# Side-chain edits in a minibinder against a GYD domain protein

The helical site on this GYD domain-containing protein, from a Chloroflexota bacterium, poses a mixed chemical problem. Methionine and alanine offer nonpolar surface, but they lie among glutamines and charged residues that are costly to bury without polar partners. The binder is an 85-residue miniprotein that meets the site with β-strands and loops. All structures and binding changes described here are computed predictions, not experimental observations.

Target sequence: MATYIMLLKWTQQGVRAVTEAPDRIKQNRATADQMGIRSVGIWVTMGEYDLAAVFDAPDDQTMAAFALAVARRENSTSQTMRAFSEDEFVQIASGLPKDAGG

Starting binder: SNNPVKLETVTFEHKGRTFDANVASTLIGKKYDISARFTLNGKIYYVFIIMDKDDPDNADLDVFLGTKDAIEAAKALLEVLKKQQ

Predicted starting complex, target first:
């Protein structure tokens, strides 16, 4: 399992029918569940993005498929970031050469 | 709106064999938003369908990492889903 952060914006189509967004979110959560993706948290947000979510997915291909399944409805676009916990990053950093002379 | 997600097992036939798909569907506006999962030859396939309730014969179907055989199986599933509408 790997952690991903998704930042999502409604399209014009998605915002025109924003009253349907709760149903869209429920269906997308059900799709994630079918794919073995755990929805750690989902927030509707104000500002640059309209929704932020955290997922645990089994691999990159599964998370990519889920993001595309959401996007193909044409109600939103998204950015998906592979995320590392603080502890995971300590392990990554400890594997680097101590002299990072570039 | 607040349409519930319908979770169901849908039985379909492909090349003379019977399969079960786990299906999640929601009516959102005039379109069914459908995702499904089935196993074919030991591998799991994910299916994504957008189907207009008033024009189901023009449904969009995608199969993630689908082989030719998995796509044909997903089309058989789609035909069952069309009849349920």
């Amino acid at each position: 399992m790997a952690t991903y952060i998704m930042l999502l914006k409604w399209t014009q189509q998605g915002v025109r029918a924003v009253t349907e967004a709760p149903d869209r979110i429920k269906q997308n959560r059900a799709t994630a569940d079918q794919m073995g993706i755990r929805s750690v948290g989902i927030w509707v947000t104000m500002g640059e993005y309209d929704l932020a979510a955290v997922f645990d997915a089994p691999d990159d291909q599964t998370m990519a498929a889920f993001a595309l399944a959401v996007a193909r409805r044409e109600n939103s676009t998204s950015q998906t970031m592979r995320a590392f916990s603080e502890d995971e990053f300590v392990q990554i950093a400890s594997g680097l050469p101590k002299d990072a002379g570039g | 709106s607040n349409n519930p997600v319908k979770l169901e097992t849908v039985t379909f036939e492909h090349k003379g064999r019977t399969f079960d798909a786990n299906v999640a569907s929601t009516l959102i506006g005039k379109k069914y938003d459908i995702s499904a999962r089935f196993t074919l030859n030991g591998k799991i396939y994910y299916v994504f369908i957008i189907m207009d309730k008033d024009d189901p014969d023009n449904a969009d179907l995608d199969v993630f990492l689908g082989t030719k055989d998995a796509i044909e199986a997903a089309k058989a599933l789609l035909e069952v889903l069309k009849k349920q509408q």

Each variant is made from the parent sequence, meaning the best design so far, and is compared with it. Edits always refer to the binder.

(1) N3V changes a loop residue whose backbone hydrogen-bonds to target Asp23, and F48I replaces a strand 4 ring lying against target Met35, Ala69 and Arg72. Predicted binding is much weaker. Ile48 reaches target Ala69 and Arg73 but not Met35, Val3 makes little contact, and binder Ser1 loses its hydrogen bonds to target Thr19 and Asp23. Either disturbed region could account for the loss.

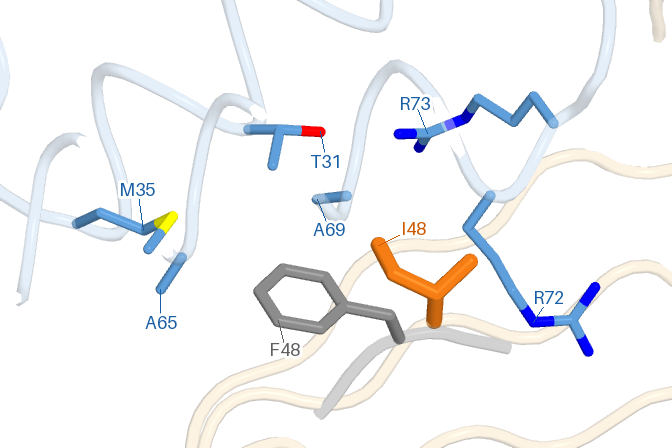
F48I with target Met35, Ala69, Arg72 and Arg73, showing the old side chain in gray, the new one in orange and target residues in blue. Throughout, dashed lines are the polar contacts of just the one model drawn; the text counts only contacts that most of the models share.

(2) Y46H and F48E replace strand 4 aromatics that both rest on target Met35. The modelled interaction gets weaker. His46 keeps that contact, whereas Glu48 gives it up, touching target Ala69 and forming a salt bridge with Arg73. The ion pair may not repay the cost of placing a carboxylate against nonpolar surface, although His46 could also contribute.

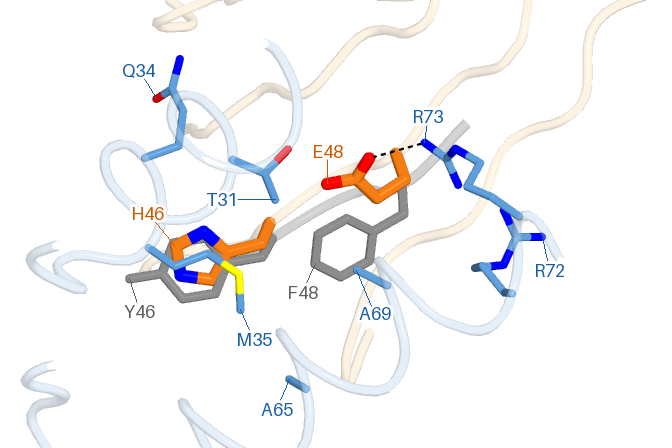
Y46H and F48E with target Met35, Ala69, Arg72 and Arg73.

(3) I49W enlarges a strand 4 residue that only grazes target Arg72 and Arg73. Predicted affinity is essentially unchanged. Trp49 is similarly peripheral, probably because side chains alternate along a strand and this one points away from the site.

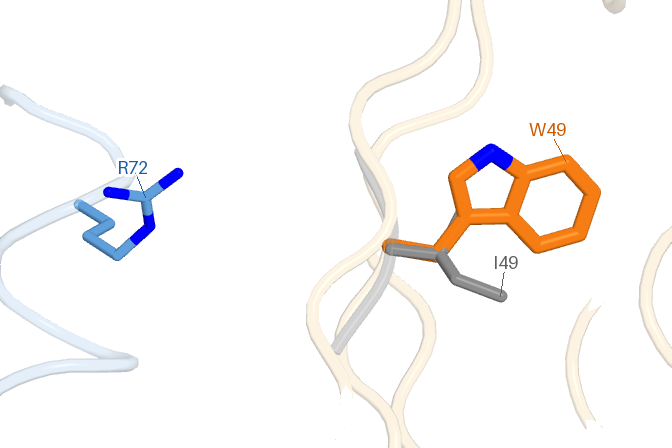
I49W with target Arg72.

(4) D62N removes the charge from a strand 5 residue that lies against target Arg72 in a salt bridge. The predicted effect is about neutral. Asn62 scarcely reaches the arginine, but binder Asp60 takes over the bridge, which may compensate. Binder Val5 also gains contact with target Ala30.

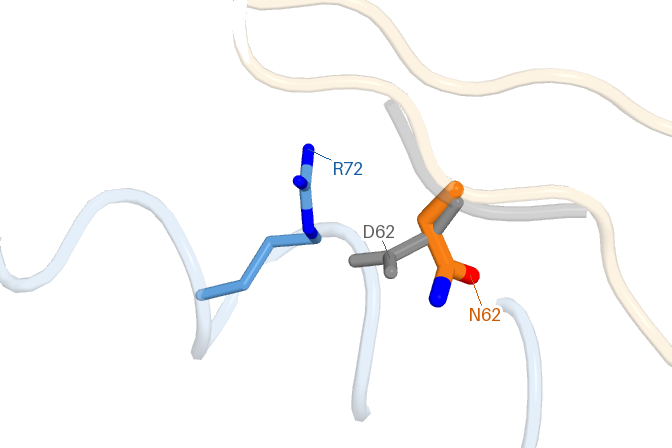
D62N with target Arg72.

(5) A36D adds charge at a strand 3 position that skims target Gln34, while D62K reverses the charge paired with target Arg72. Predicted affinity is far lower. The complex has no reliable modelled arrangement, so new contacts cannot be assigned. Repulsion between Lys62 and the target arginine is plausible, as is disruption of the binder's sheet by Asp36.

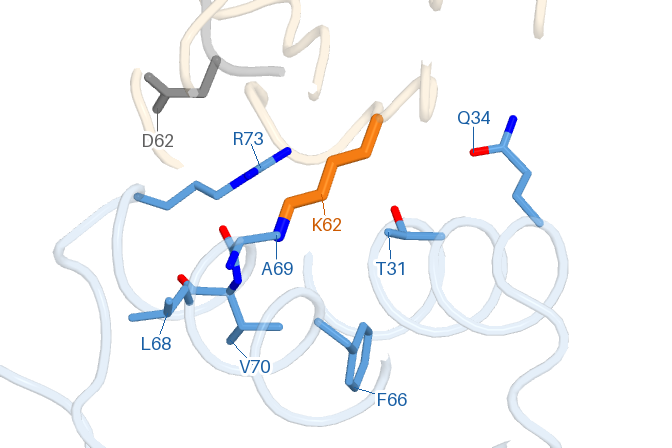
D62K, with the variant superimposed on the parent's pose, and target residues including Gln34, Ala69 and Arg73.

(6) F48V, made alone, puts a small branched side chain in place of the ring contacting target Met35, Ala69 and Arg72. Predicted binding is weaker. Val48 rests only on target Arg73, and binder Ile50 and Phe64 lose their respective contacts with target Arg73 and Ala65. The ring therefore appears to cover the nonpolar patch and support neighboring packing.

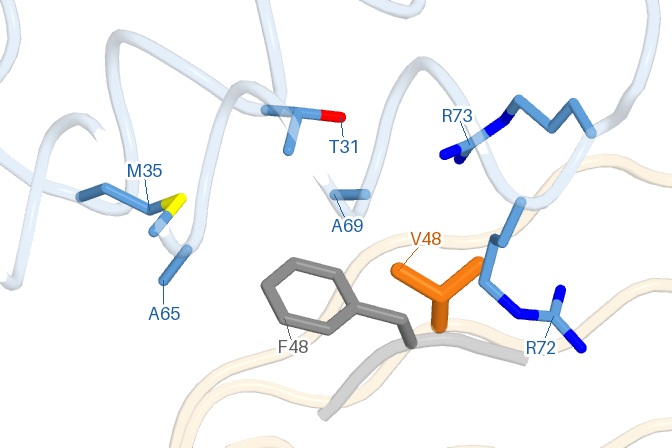
F48V with target Met35, Ala65, Ala69 and Arg73.

(7) V5F enlarges a loop residue lying against target Lys26, and I49H alters the position that brushes target Arg72 and Arg73. The predicted effect is strongly negative. Phe5 adds contact with target Ala30 and His49 has no stable partner, while binder Ser1 and Asn2 lose their hydrogen bonds to target Thr19, Asp23 and Lys26. The bulkier Phe5 may displace the N-terminus, though its effect is not isolated.

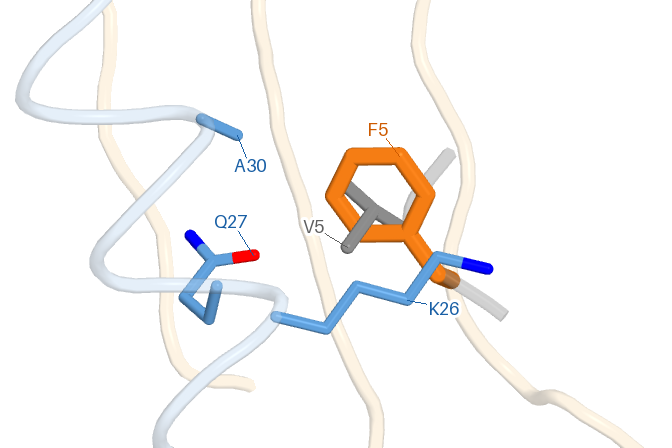
V5F with target Lys26, Gln27 and Ala30.

(8) N3L replaces the residue whose backbone bonds to target Asp23, and F48E again removes the ring on target Met35, Ala69 and Arg72. The modelled interaction gets much weaker. Glu48 pairs with target Arg73, but the backbone bond at position 3 and the hydrogen bonds of binder Ser1 disappear. Together with variant 1, this suggests that Asn3 helps shape the N-terminal loop, although both variants also lack Phe48.

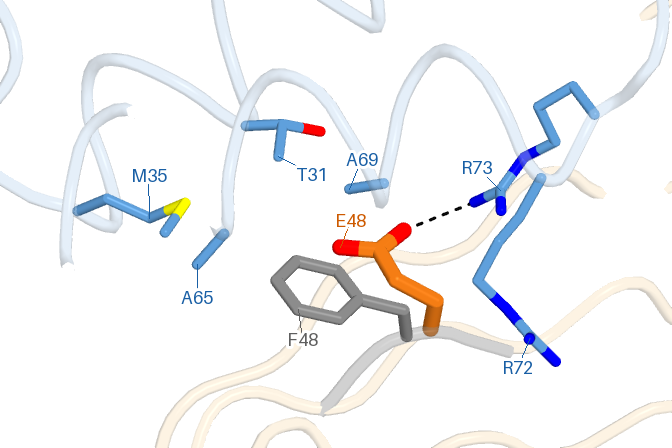
F48E with target Met35, Ala69, Arg72 and Arg73.

(9) I50W enlarges a strand 4 residue resting on target Arg73, and D62S removes the carboxylate paired with target Arg72. Predicted binding is stronger, and both edits enter the parent sequence. Trp50 stays on Arg73, which gains a hydrogen bond to the backbone of binder Ile49. Ser62 hardly touches Arg72, which pairs with binder Asp60 instead. An indole is well suited to lying against arginine, but the gain cannot be assigned to either edit alone.

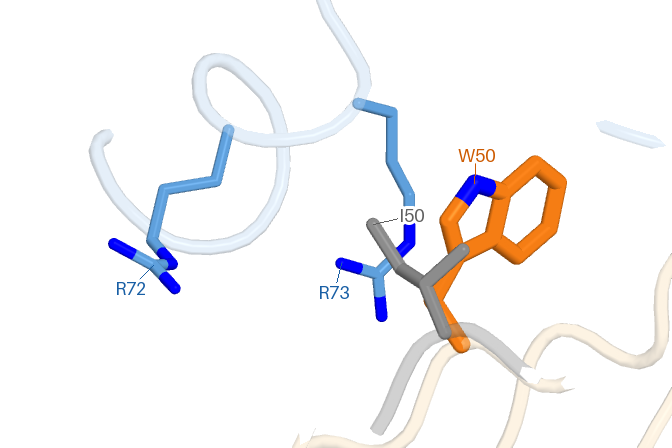
I50W with target Arg72 and Arg73.

(10) D33N neutralizes a strand 3 residue that contacts target Gln27 and forms a salt bridge with Arg73. It comes with F64M, at a loop position touching target Gln61 and Ala65. Predicted affinity is lower. Asn33 keeps Gln27 but loses Arg73, while Met64 retains the ring's partners and adds target Thr62. The missing salt bridge is a likely cause, although loss of the ring may also matter.

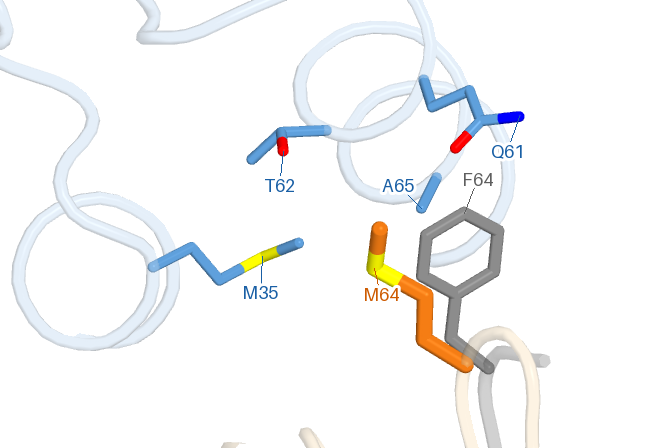
F64M with target Met35, Gln61, Thr62 and Ala65.

(11) A24Q lengthens a strand 2 residue whose backbone hydrogen-bonds to target Gln27. The result is much weaker predicted binding. Gln24 keeps that bond and adds contact with target Ala30 and Gln34, but binder Thr26 loses its own backbone bond to Gln27. The longer side chain probably pushes the strand out of its close fit against the helix.

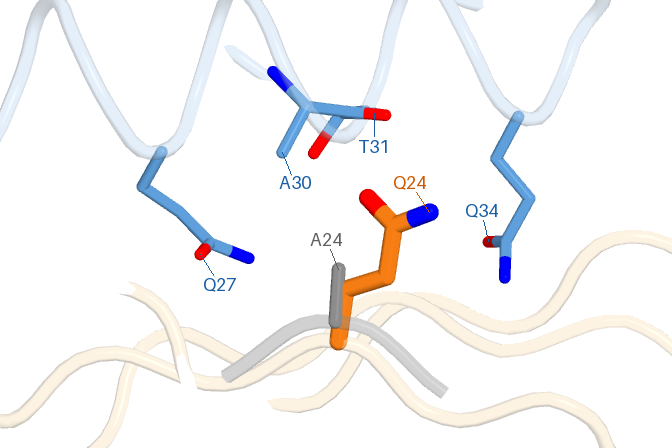
A24Q with target Gln27, Ala30, Thr31 and Gln34.

(12) S25F and I28L alter strand 2, where Ser25 lightly brushes target Gln27 and Ile28 sits against target Glu20, Asp23 and Arg24. Predicted affinity is much lower. Both new side chains keep the same partners, yet the backbone bond from binder Thr26 to Gln27 is again lost. A shift of the strand may outweigh gains elsewhere, including a backbone bond from binder Gly29 to target Glu20.

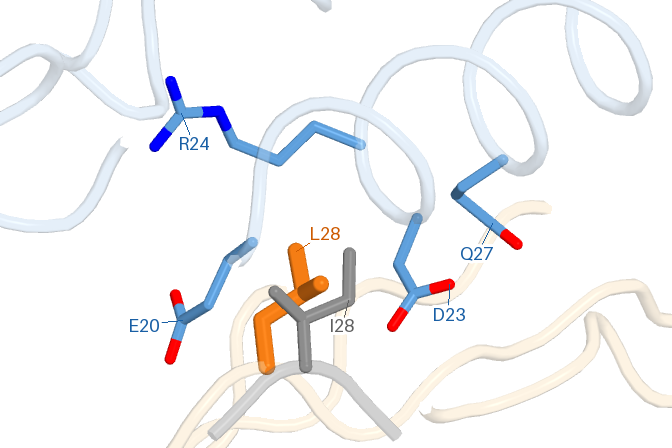
I28L with target Glu20, Asp23, Arg24 and Gln27.

(13) A24G removes the methyl group from the residue whose backbone bonds to target Gln27, and L65Q changes a loop residue in marginal contact with target Gln61. The predicted effect is negative. Gly24 keeps its bond and Gln65 gains one to Gln61, so the contacts do not explain the result. Glycine may make the strand too flexible.

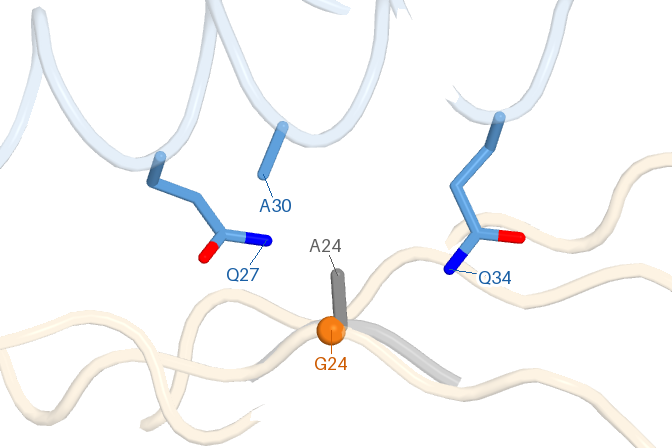
A24G with target Gln27, Ala30 and Gln34.

(14) F48W enlarges the ring that now lies on target Thr31, Met35 and Ala69. The modelled interaction stays about as strong, and the parent sequence keeps Phe48. Trp48 covers target Met35, Ala65 and Ala69, while binder Asp60 loses its bridge to target Arg72. A second large aromatic seems able to serve the same nonpolar patch.

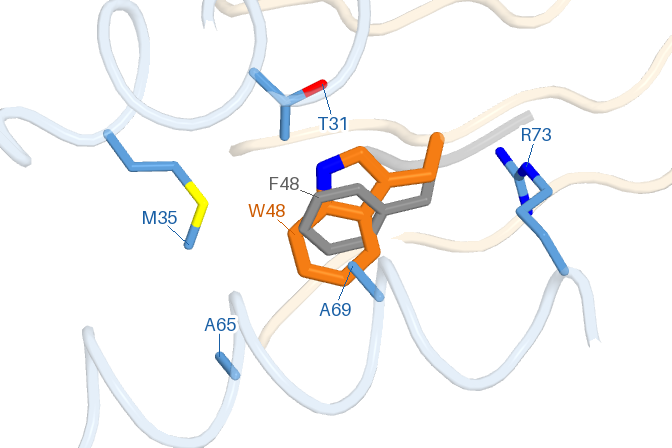
F48W with target Thr31, Met35, Ala65 and Ala69.

(15) A24D and D33N change residues whose backbones bond to target Gln27, with Asp33 also pairing with target Arg73. Predicted binding is far weaker, and no dependable bound structure emerges. A carboxylate crowded against the helix and the removal of a salt bridge could both contribute.

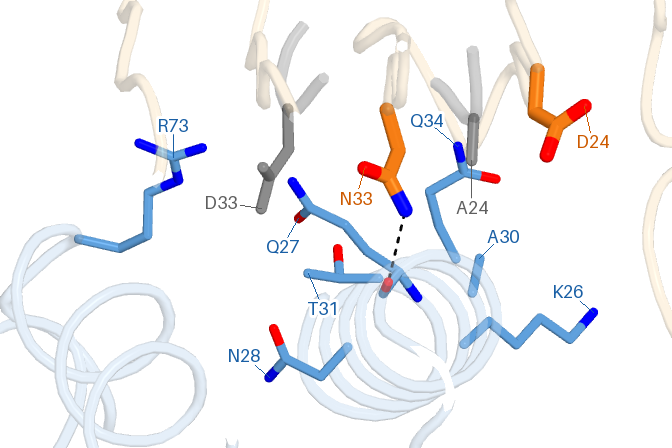
A24D and D33N with target Gln27, Ala30, Gln34 and Arg73.

(16) Y46I substitutes a branched aliphatic side chain for the strand 4 tyrosine on target Met35. Predicted affinity is higher, and the edit joins the parent sequence. Ile46 keeps the contact, and binder Phe64 now reaches target Met35 and Thr62, although binder Ile49 loses its backbone bond to target Arg73. The smaller residue may let Phe64 settle closer around the methionine.

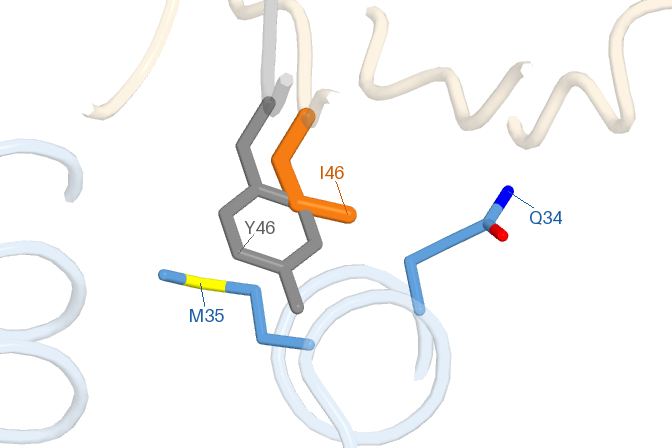
Y46I with target Gln34 and Met35.

(17) S25T adds a methyl group at the position skimming target Gln27, and F48M replaces the ring on target Thr31, Met35 and Ala69. The modelled interaction gets weaker. Thr25 remains peripheral, and Met48 retains only Ala69. Reduced coverage of the patch would fit the other nonaromatic replacements at position 48, though a cost from Thr25 cannot be excluded.

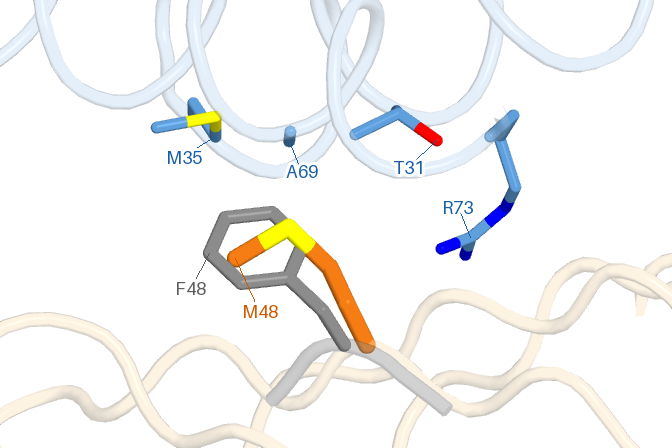
F48M with target Thr31, Met35, Ala69 and Arg73.

The best design overall is variant 16, which carries Y46I, I50W and D62S. Its predicted binding is stronger than that of the starting binder, and its interface is modelled with confidence.

Final binder: SNNPVKLETVTFEHKGRTFDANVASTLIGKKYDISARFTLNGKIYIVFIWMDKDDPDNADLSVFLGTKDAIEAAKALLEVLKKQQ

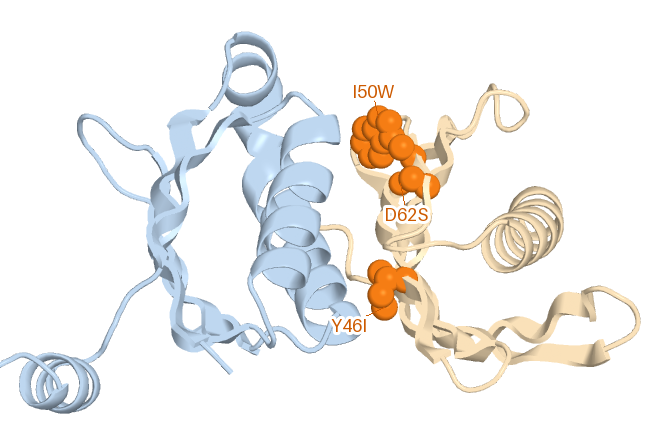
The final complex, with the target in pale blue, the binder in pale orange and the side chains introduced by Y46I, I50W and D62S as orange spheres.

For this target, the predictions favor nonpolar coverage of its Met35, Ala65 and Ala69. The binder supplies this with a large aromatic at position 48, isoleucine in preference to tyrosine at 46, and Phe64 alongside. Target Arg73 is met by binder Trp50 and the carboxylate of Asp33, although neither position is tested alone. The acid at binder position 62 appears dispensable, perhaps because Asp60 can pair with target Arg72.

On the polar side, the predictions favor preserving backbone geometry. Binder Ala24, Thr26 and Asp33 hydrogen-bond to target Gln27, with binder Ile28 packed nearby, and the polar N-terminal residues engage target Thr19, Asp23 and Lys26. The clearest changes to avoid are a nonaromatic residue at binder position 48 and a long side chain at 24. Paired edits also argue for caution with hydrophobic residues at 3, added bulk at 5 or 25, glycine or aspartate at 24, and aspartate at 36 together with lysine at 62. New contacts seldom improve predicted binding when they come at the expense of the hydrogen bonds made by strand 2 or the N-terminus.